The target is Anapc10 from Apansporoblastina.

Target sequence: MIEFQLSSSKRGYGLKELLLEDLKEYWSSDAVLPHRITILFNKKEFIYSIELYLSFSKDESYTPENVNWYFNGVERSVNLTEPEGWTAFMICDKTAKIDLVITGNHTDGKDSHVRNLRIKKSPEEIFYF

Starting minibinder: RRRRRLWMAFQDKNGKEREFDFTLSGNRPFFDDFDFDPDDFDFPDHVTNTRYRIIPIEEEEEEE

All structures and binding outcomes here were computed, not measured in an experiment.

The first variant made two replacements in the binder's fourth strand, Thr50Val and Ile54Leu. Thr50 had paired backbones with target Leu6, and Ile54 with target Ile2, while also touching target Phe4 and Phe129. The variant's predicted binding outperformed the starting design's, making it the baseline. Both backbone bonds survived, Val50 added side-chain contact with target Leu6, and Leu54 let go of target Phe4. Valine's greater hydrophobicity may have helped, though neither replacement was tested alone.

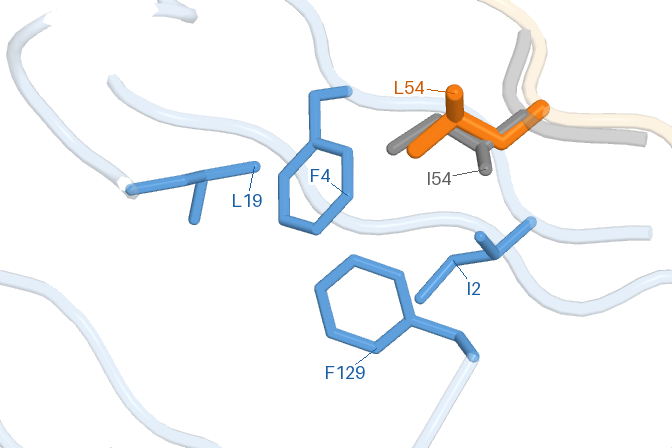
Ile54Leu near target Ile2, Phe4, Leu19 and Phe129, with the old side chain gray, the new one orange and target residues blue. The close-ups each come from a single predicted structure, whose polar contacts are dashed; the text counts only contacts that most of the models share.

Next came Asp45Pro in a loop and Thr48His in the third strand. Asp45 had formed a backbone hydrogen bond and a salt bridge with target Arg11, while Thr48 grazed target Ser7 and Ser8. Here the pair lowered predicted binding sharply. No reliable complex emerged, so the loss could not be traced to either replacement.

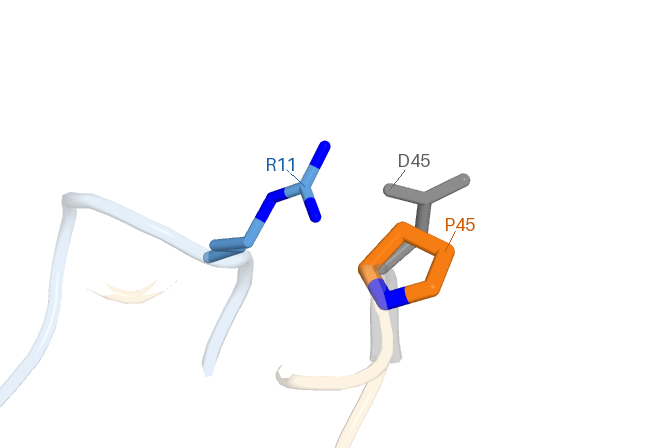
Asp45Pro beside target Arg11.

Phe31Leu, Phe43Lys, Asp45Glu and Ile55Thr were tried together. Phe31 had rested on target Leu19, Leu20 and Glu21, Phe43 and Asp45 on target Arg11, and Ile55 on target Met1. The bottom line was much poorer predicted binding. The binder could not be placed with confidence. One possible cause was that lysine put a positive charge beside the target's arginine.

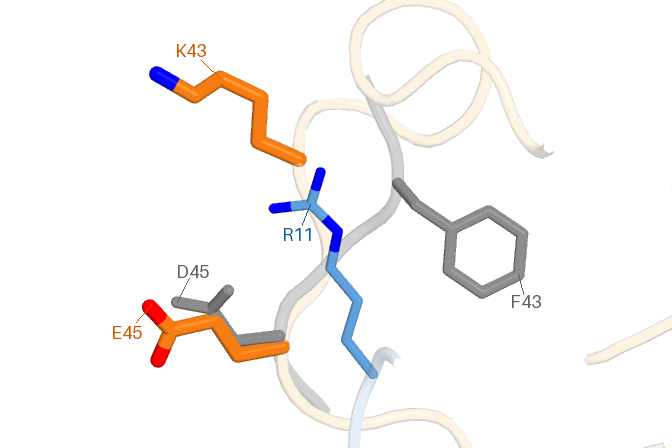
Asp45Glu and Phe43Lys near target Arg11.

Arg28Gln and Phe30Glu altered a loop where Arg28 touched target Tyr128 and Phe30 covered target Leu15, Lys16 and Leu19. Judged against the baseline, they conferred diminished predicted binding. Gln28 shifted to target Phe129, and Glu30 made no lasting contact. A carboxylate probably suited the leucine patch less well than an aromatic ring.

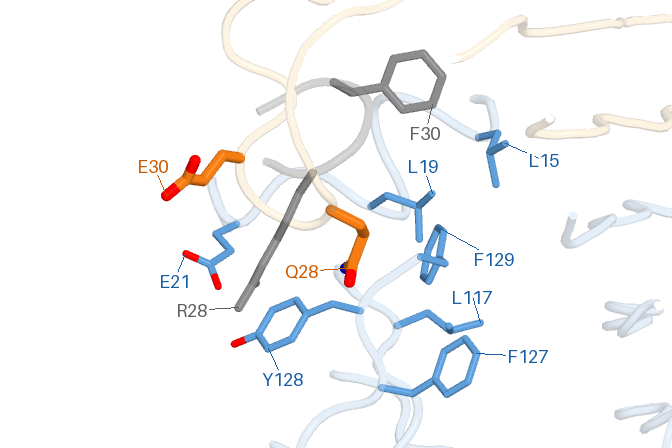
Arg28Gln and Phe30Glu among target Leu15, Leu19, Glu21, Tyr128 and Phe129.

Thr48Leu and Ile55Ser changed two strand residues, the first having brushed target Ser7 and Ser8 and the second having lain against target Met1. This variant underperformed the baseline in predicted binding. Leu48 gained contact with target Ser8, but Ser55 scarcely reached target Met1. Losing hydrophobic cover on the methionine may have outweighed the gain.

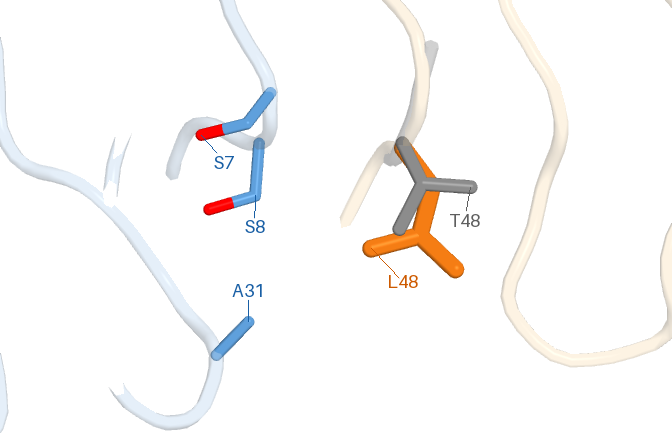
Thr48Leu near target Ser7, Ser8 and Ala31.

Another variant combined Arg4Gln, Phe31Met, Phe43Val and Arg51His. Arg4 had hydrogen-bonded to the backbone of target Phe129, Phe31 had met target Leu19 through Glu21, Phe43 had engaged target Arg11, and Arg51 had touched target Gln5. Here the set lowered computed binding greatly. Gln4 kept its bond and His51 gained one to target Glu3, but Met31 touched only target Leu19, and Val43 only skimmed target Arg11. The reduced contact from these loops was a plausible cause.

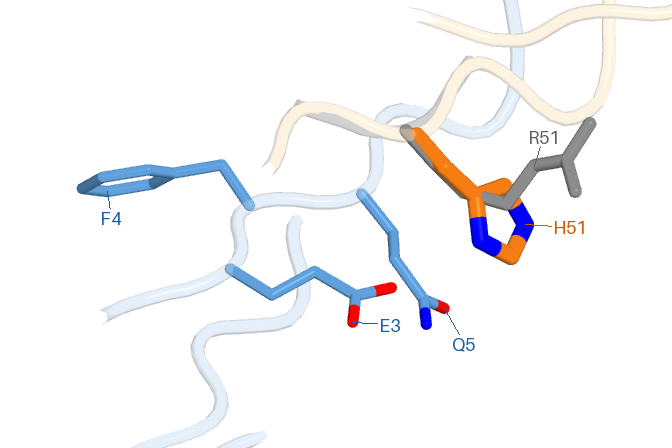
Arg51His beside target Glu3, Phe4 and Gln5.

Asp45Pro returned, now with Val47Leu. Asp45 had held target Arg11, and Val47 had met target Ser9 through both backbone and side chain. The bottom line was improved predicted binding, and this became the baseline. Pro45 lost the salt bridge but kept the backbone bond, while the longer Leu47 reached target Arg11 as well as Ser9. The salt bridge thus appeared dispensable, which cast suspicion on Thr48His in the earlier pairing.

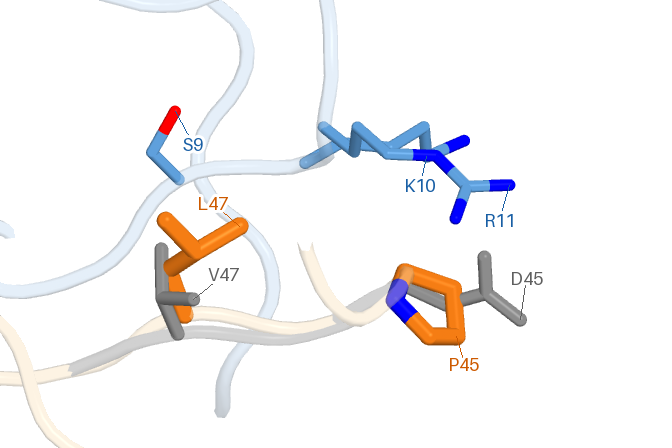
Val47Leu and Asp45Pro along target Ser9, Lys10 and Arg11.

Gln11Leu, Phe34Val, Pro44Val and Leu47Gln followed. Gln11 had no persistent target contact, Phe34 lay on target Lys16, Pro44 grazed target Arg11, and Leu47 spanned target Ser9 and Arg11. Against the baseline, they conferred greatly diminished predicted binding. The modelled complex was unreliable. Less nonpolar surface against the target's long lysine and arginine side chains may have contributed, as may a looser loop.

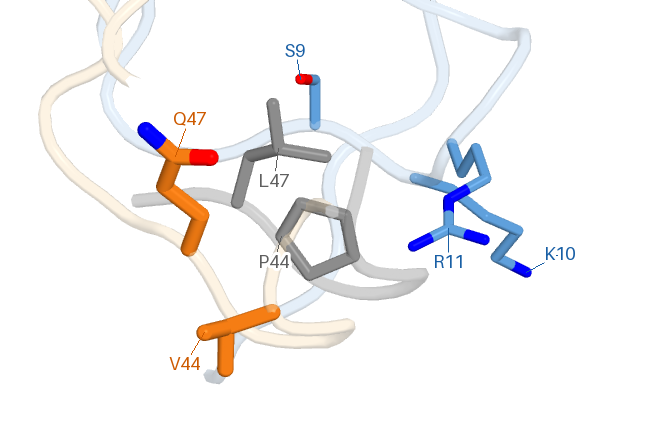
Leu47Gln and Pro44Val near target Ser9, Lys10 and Arg11.

Arg4Tyr and Phe31Val replaced a first-strand residue bonded to the backbone of target Phe129 and a loop residue resting on target Leu19. The variant's predicted binding surpassed the baseline's, and both replacements were carried forward. Tyr4 kept the hydrogen bond and also leaned on target Phe129, while Val31 settled against target Leu20. Tyrosine's combination of a ring and a hydrogen-bonding group may have suited this exposed chain end.

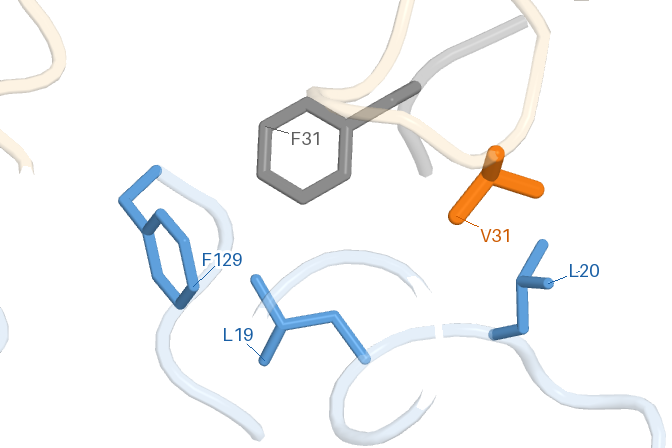
Phe31Val near target Leu19, Leu20 and Phe129.

Leu24Val was paired with Pro44Val. Leu24, in the second strand, made no regular target contact, and Pro44 only brushed target Arg11. Here the two lowered predicted binding steeply. Neither valine added a contact, but binder Phe43 and Leu47 both lost their packing against target Arg11. Proline restricts the backbone, so Pro44 may have been positioning its neighbors.

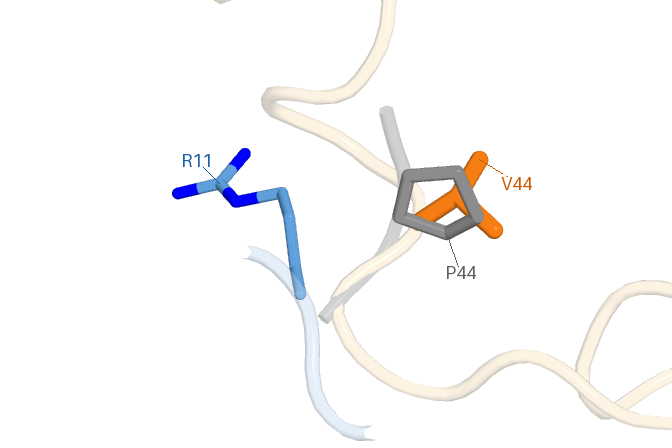
Pro44Val beside target Arg11.

Phe36Gln and Phe43Tyr changed loop rings that had rested on target Lys16 and Arg11, respectively. The bottom line was far poorer modelled binding. Tyr43 preserved the old contacts, but Gln36 disengaged, and binder Leu47 slipped off target Arg11. Removing the ring from the lysine seemed the likelier cause, although the added hydroxyl could not be cleared.

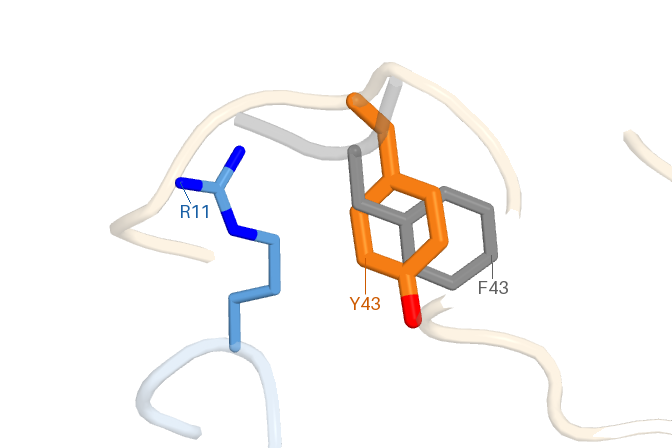
Phe43Tyr beside target Arg11.

Arg28Met and Asn49Tyr came next. In this baseline Arg28 formed a salt bridge with target Glu21, and Asn49 paired backbones with target Ser7. Judged against it, the variant conferred much weaker predicted binding. No trustworthy binding arrangement was found. Methionine could not keep the salt bridge, and tyrosine may have disfavored the bend between strands, but their effects could not be separated.

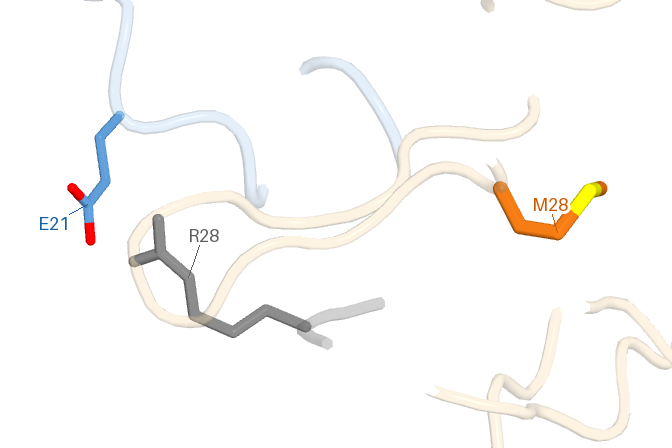
Arg28Met near target Glu21, with the variant laid onto the earlier design's pose.

Asn49Asp was combined with Tyr52Ile. Asn49 had bonded to target Ser7, while Tyr52 had paired backbones with target Phe4, contacted target Phe4, Leu6 and Leu15, and hydrogen-bonded to the backbone of that Leu15. The variant's predicted binding fell far below the baseline's. Backbone pairing persisted at both positions, but Ile52's side chain touched only target Leu15. Isoleucine lacks tyrosine's reach and hydroxyl, which probably mattered.

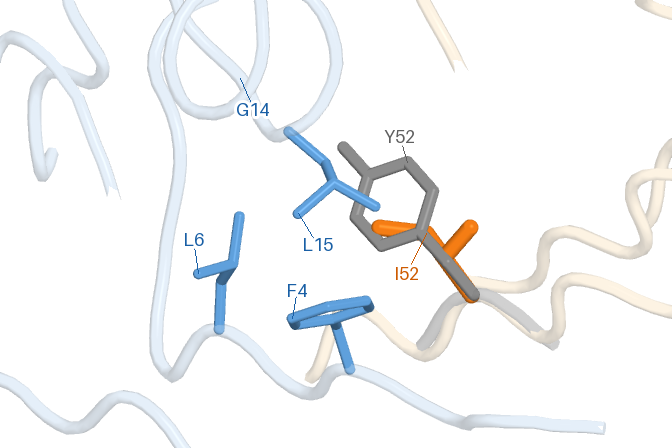
Tyr52Ile among target Phe4, Leu6, Gly14 and Leu15.

Arg2Ala, Asp39Gln, Asn49Met and Tyr52Leu were then tried. Arg2 and Asp39 had only skimmed target Phe129 and Arg11, respectively, whereas Asn49 bonded to target Ser7 and Tyr52 lay among target Phe4, Leu6 and Leu15. Here the replacements lowered predicted binding severely. The binder's placement was uncertain, but the result fitted the idea that an aliphatic side chain could not stand in for Tyr52.

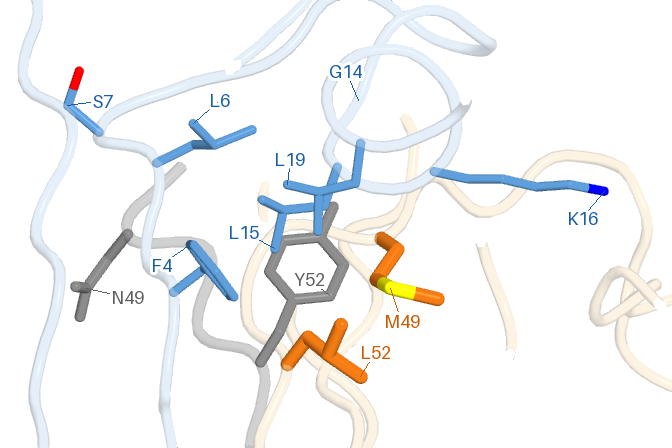
Tyr52Leu and Asn49Met near target Phe4, Leu6, Ser7 and Leu15.

Tyr52Ile appeared again with Ile55Pro, altering the residue that met target Phe4, Leu6 and Leu15 and the one covering target Met1. The bottom line was much poorer predicted binding. No dependable complex was obtained. Besides the loss of tyrosine, proline may have distorted the strand, since it has no backbone amide hydrogen to donate.

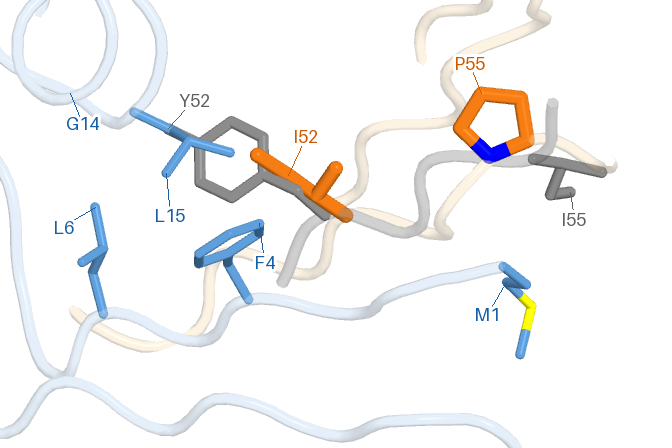
Tyr52Ile and Ile55Pro near target Met1, Phe4, Leu6 and Leu15, with the variant laid onto the earlier design's pose.

Val31Met and Leu47Tyr enlarged residues that had touched target Leu20 and target Ser9 and Arg11, respectively. Relative to the baseline, they conferred greatly diminished computed binding. Met31 moved to target Leu19, Tyr47 kept leucine's contacts, and binder Tyr52 lost its packing against target Phe4. These modest shifts did not readily explain so large a drop.

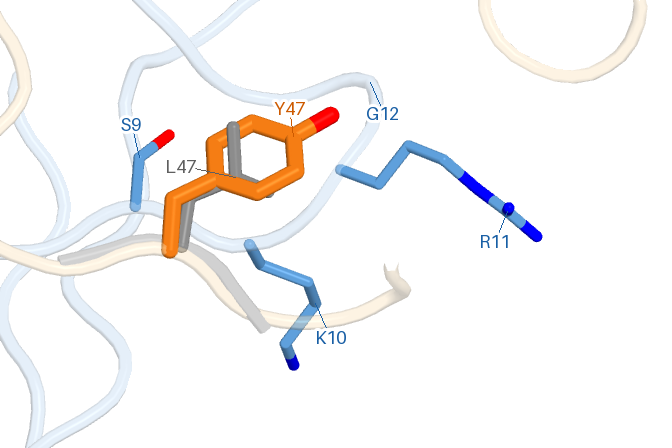
Leu47Tyr along target Ser9, Lys10, Arg11 and Gly12.

Arg2Gln, Phe36Leu, Pro44Leu and Arg53Lys formed another variant. Arg2 and Pro44 had lightly touched target Phe129 and Arg11, respectively, Phe36 had covered target Lys16, and Arg53 had touched target Met1 and formed a salt bridge with target Glu3. Its predicted binding badly underperformed the baseline's. The complex could not be modelled reliably. Lysine preserved the charge, so suspicion fell more on the replacement of Phe36 and Pro44, both altered in earlier setbacks.

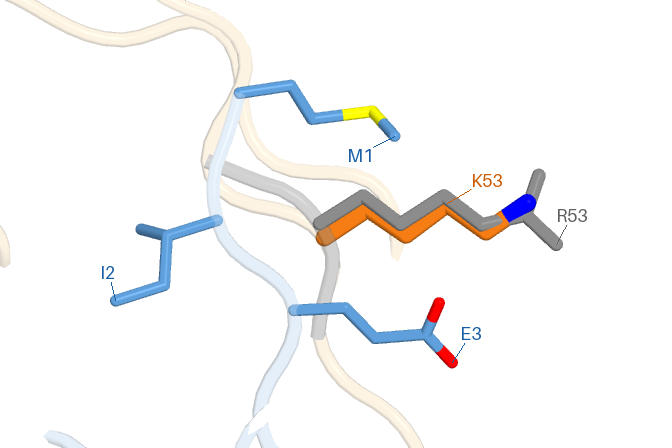
Arg53Lys beside target Met1, Ile2 and Glu3.

Leu24Val, Gly26Leu, Pro45Ala and Glu62Leu were introduced together. Of the old residues, only Pro45 consistently met the target, through its backbone bond to Arg11. Here the set raised predicted binding and became the baseline. Ala45 kept that bond, Leu26 grazed target Phe129, and Val24 and Leu62 made no lasting contact. Binder Pro29 and Phe30 gained contact with target Ile126, and Val31 paired backbones with target Glu21, suggesting a better-seated loop. Val24's presence here also pointed to Pro44Val as the likelier liability in their earlier pairing.

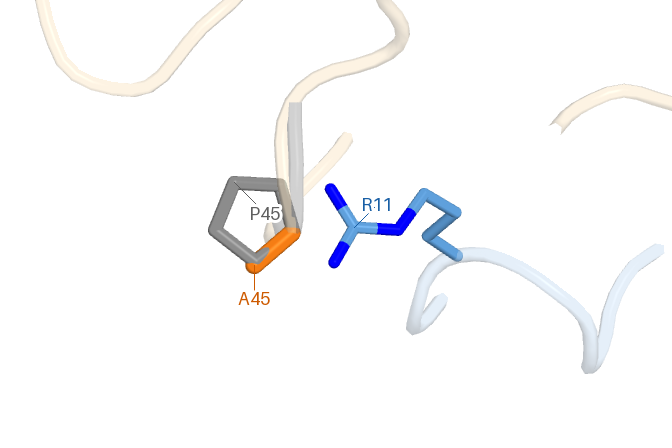
Pro45Ala beside target Arg11.

This last variant was the best overall, with a confidently modelled interface and far better predicted binding than the start. It carried Arg4Tyr, Leu24Val, Gly26Leu, Phe31Val, Asp45Ala, Val47Leu, Thr50Val, Ile54Leu and Glu62Leu.

Final sequence: RRRYRLWMAFQDKNGKEREFDFTVSLNRPFVDDFDFDPDDFDFPAHLTNVRYRLIPIEEEELEE

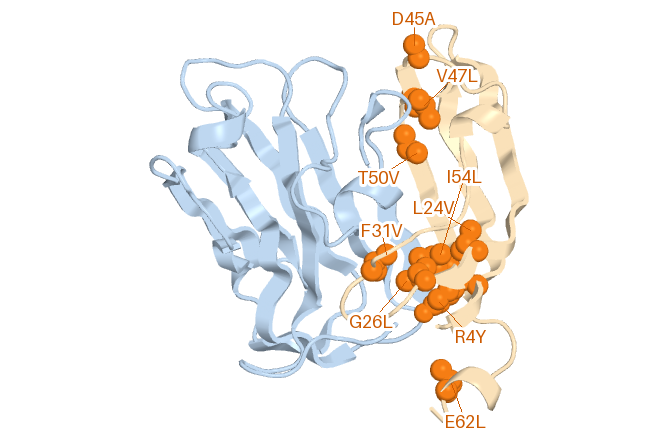
The final complex, with the target pale blue, the binder pale orange and side chains that differ from the start as orange spheres.

The predictions favored a binder that paired its backbone along target Ile2 through Arg11, using positions 45, 47, 49, 50, 52 and 54. On that framework they favored tyrosine at 52 against target Phe4, Leu6 and Leu15, aliphatic side chains at 47, 50, 54 and 55, and arginine at 53 opposite target Glu3. Position 45 needed its backbone bond but apparently no charge. Elsewhere in the binder, they favored Tyr4 on target Phe129, Phe30 and a compact Val31 near target Leu19 through Glu21, Phe34 and Phe36 by target Lys16, and Phe43 on target Arg11.

Since replacements always came in groups, the cautions remained inferences. The predictions argued against replacing binder Tyr52, Pro44, Asn49 or those loop phenylalanines, against larger residues at 48, against methionine at 31 or tyrosine at 47, and against polar residues or proline at 55.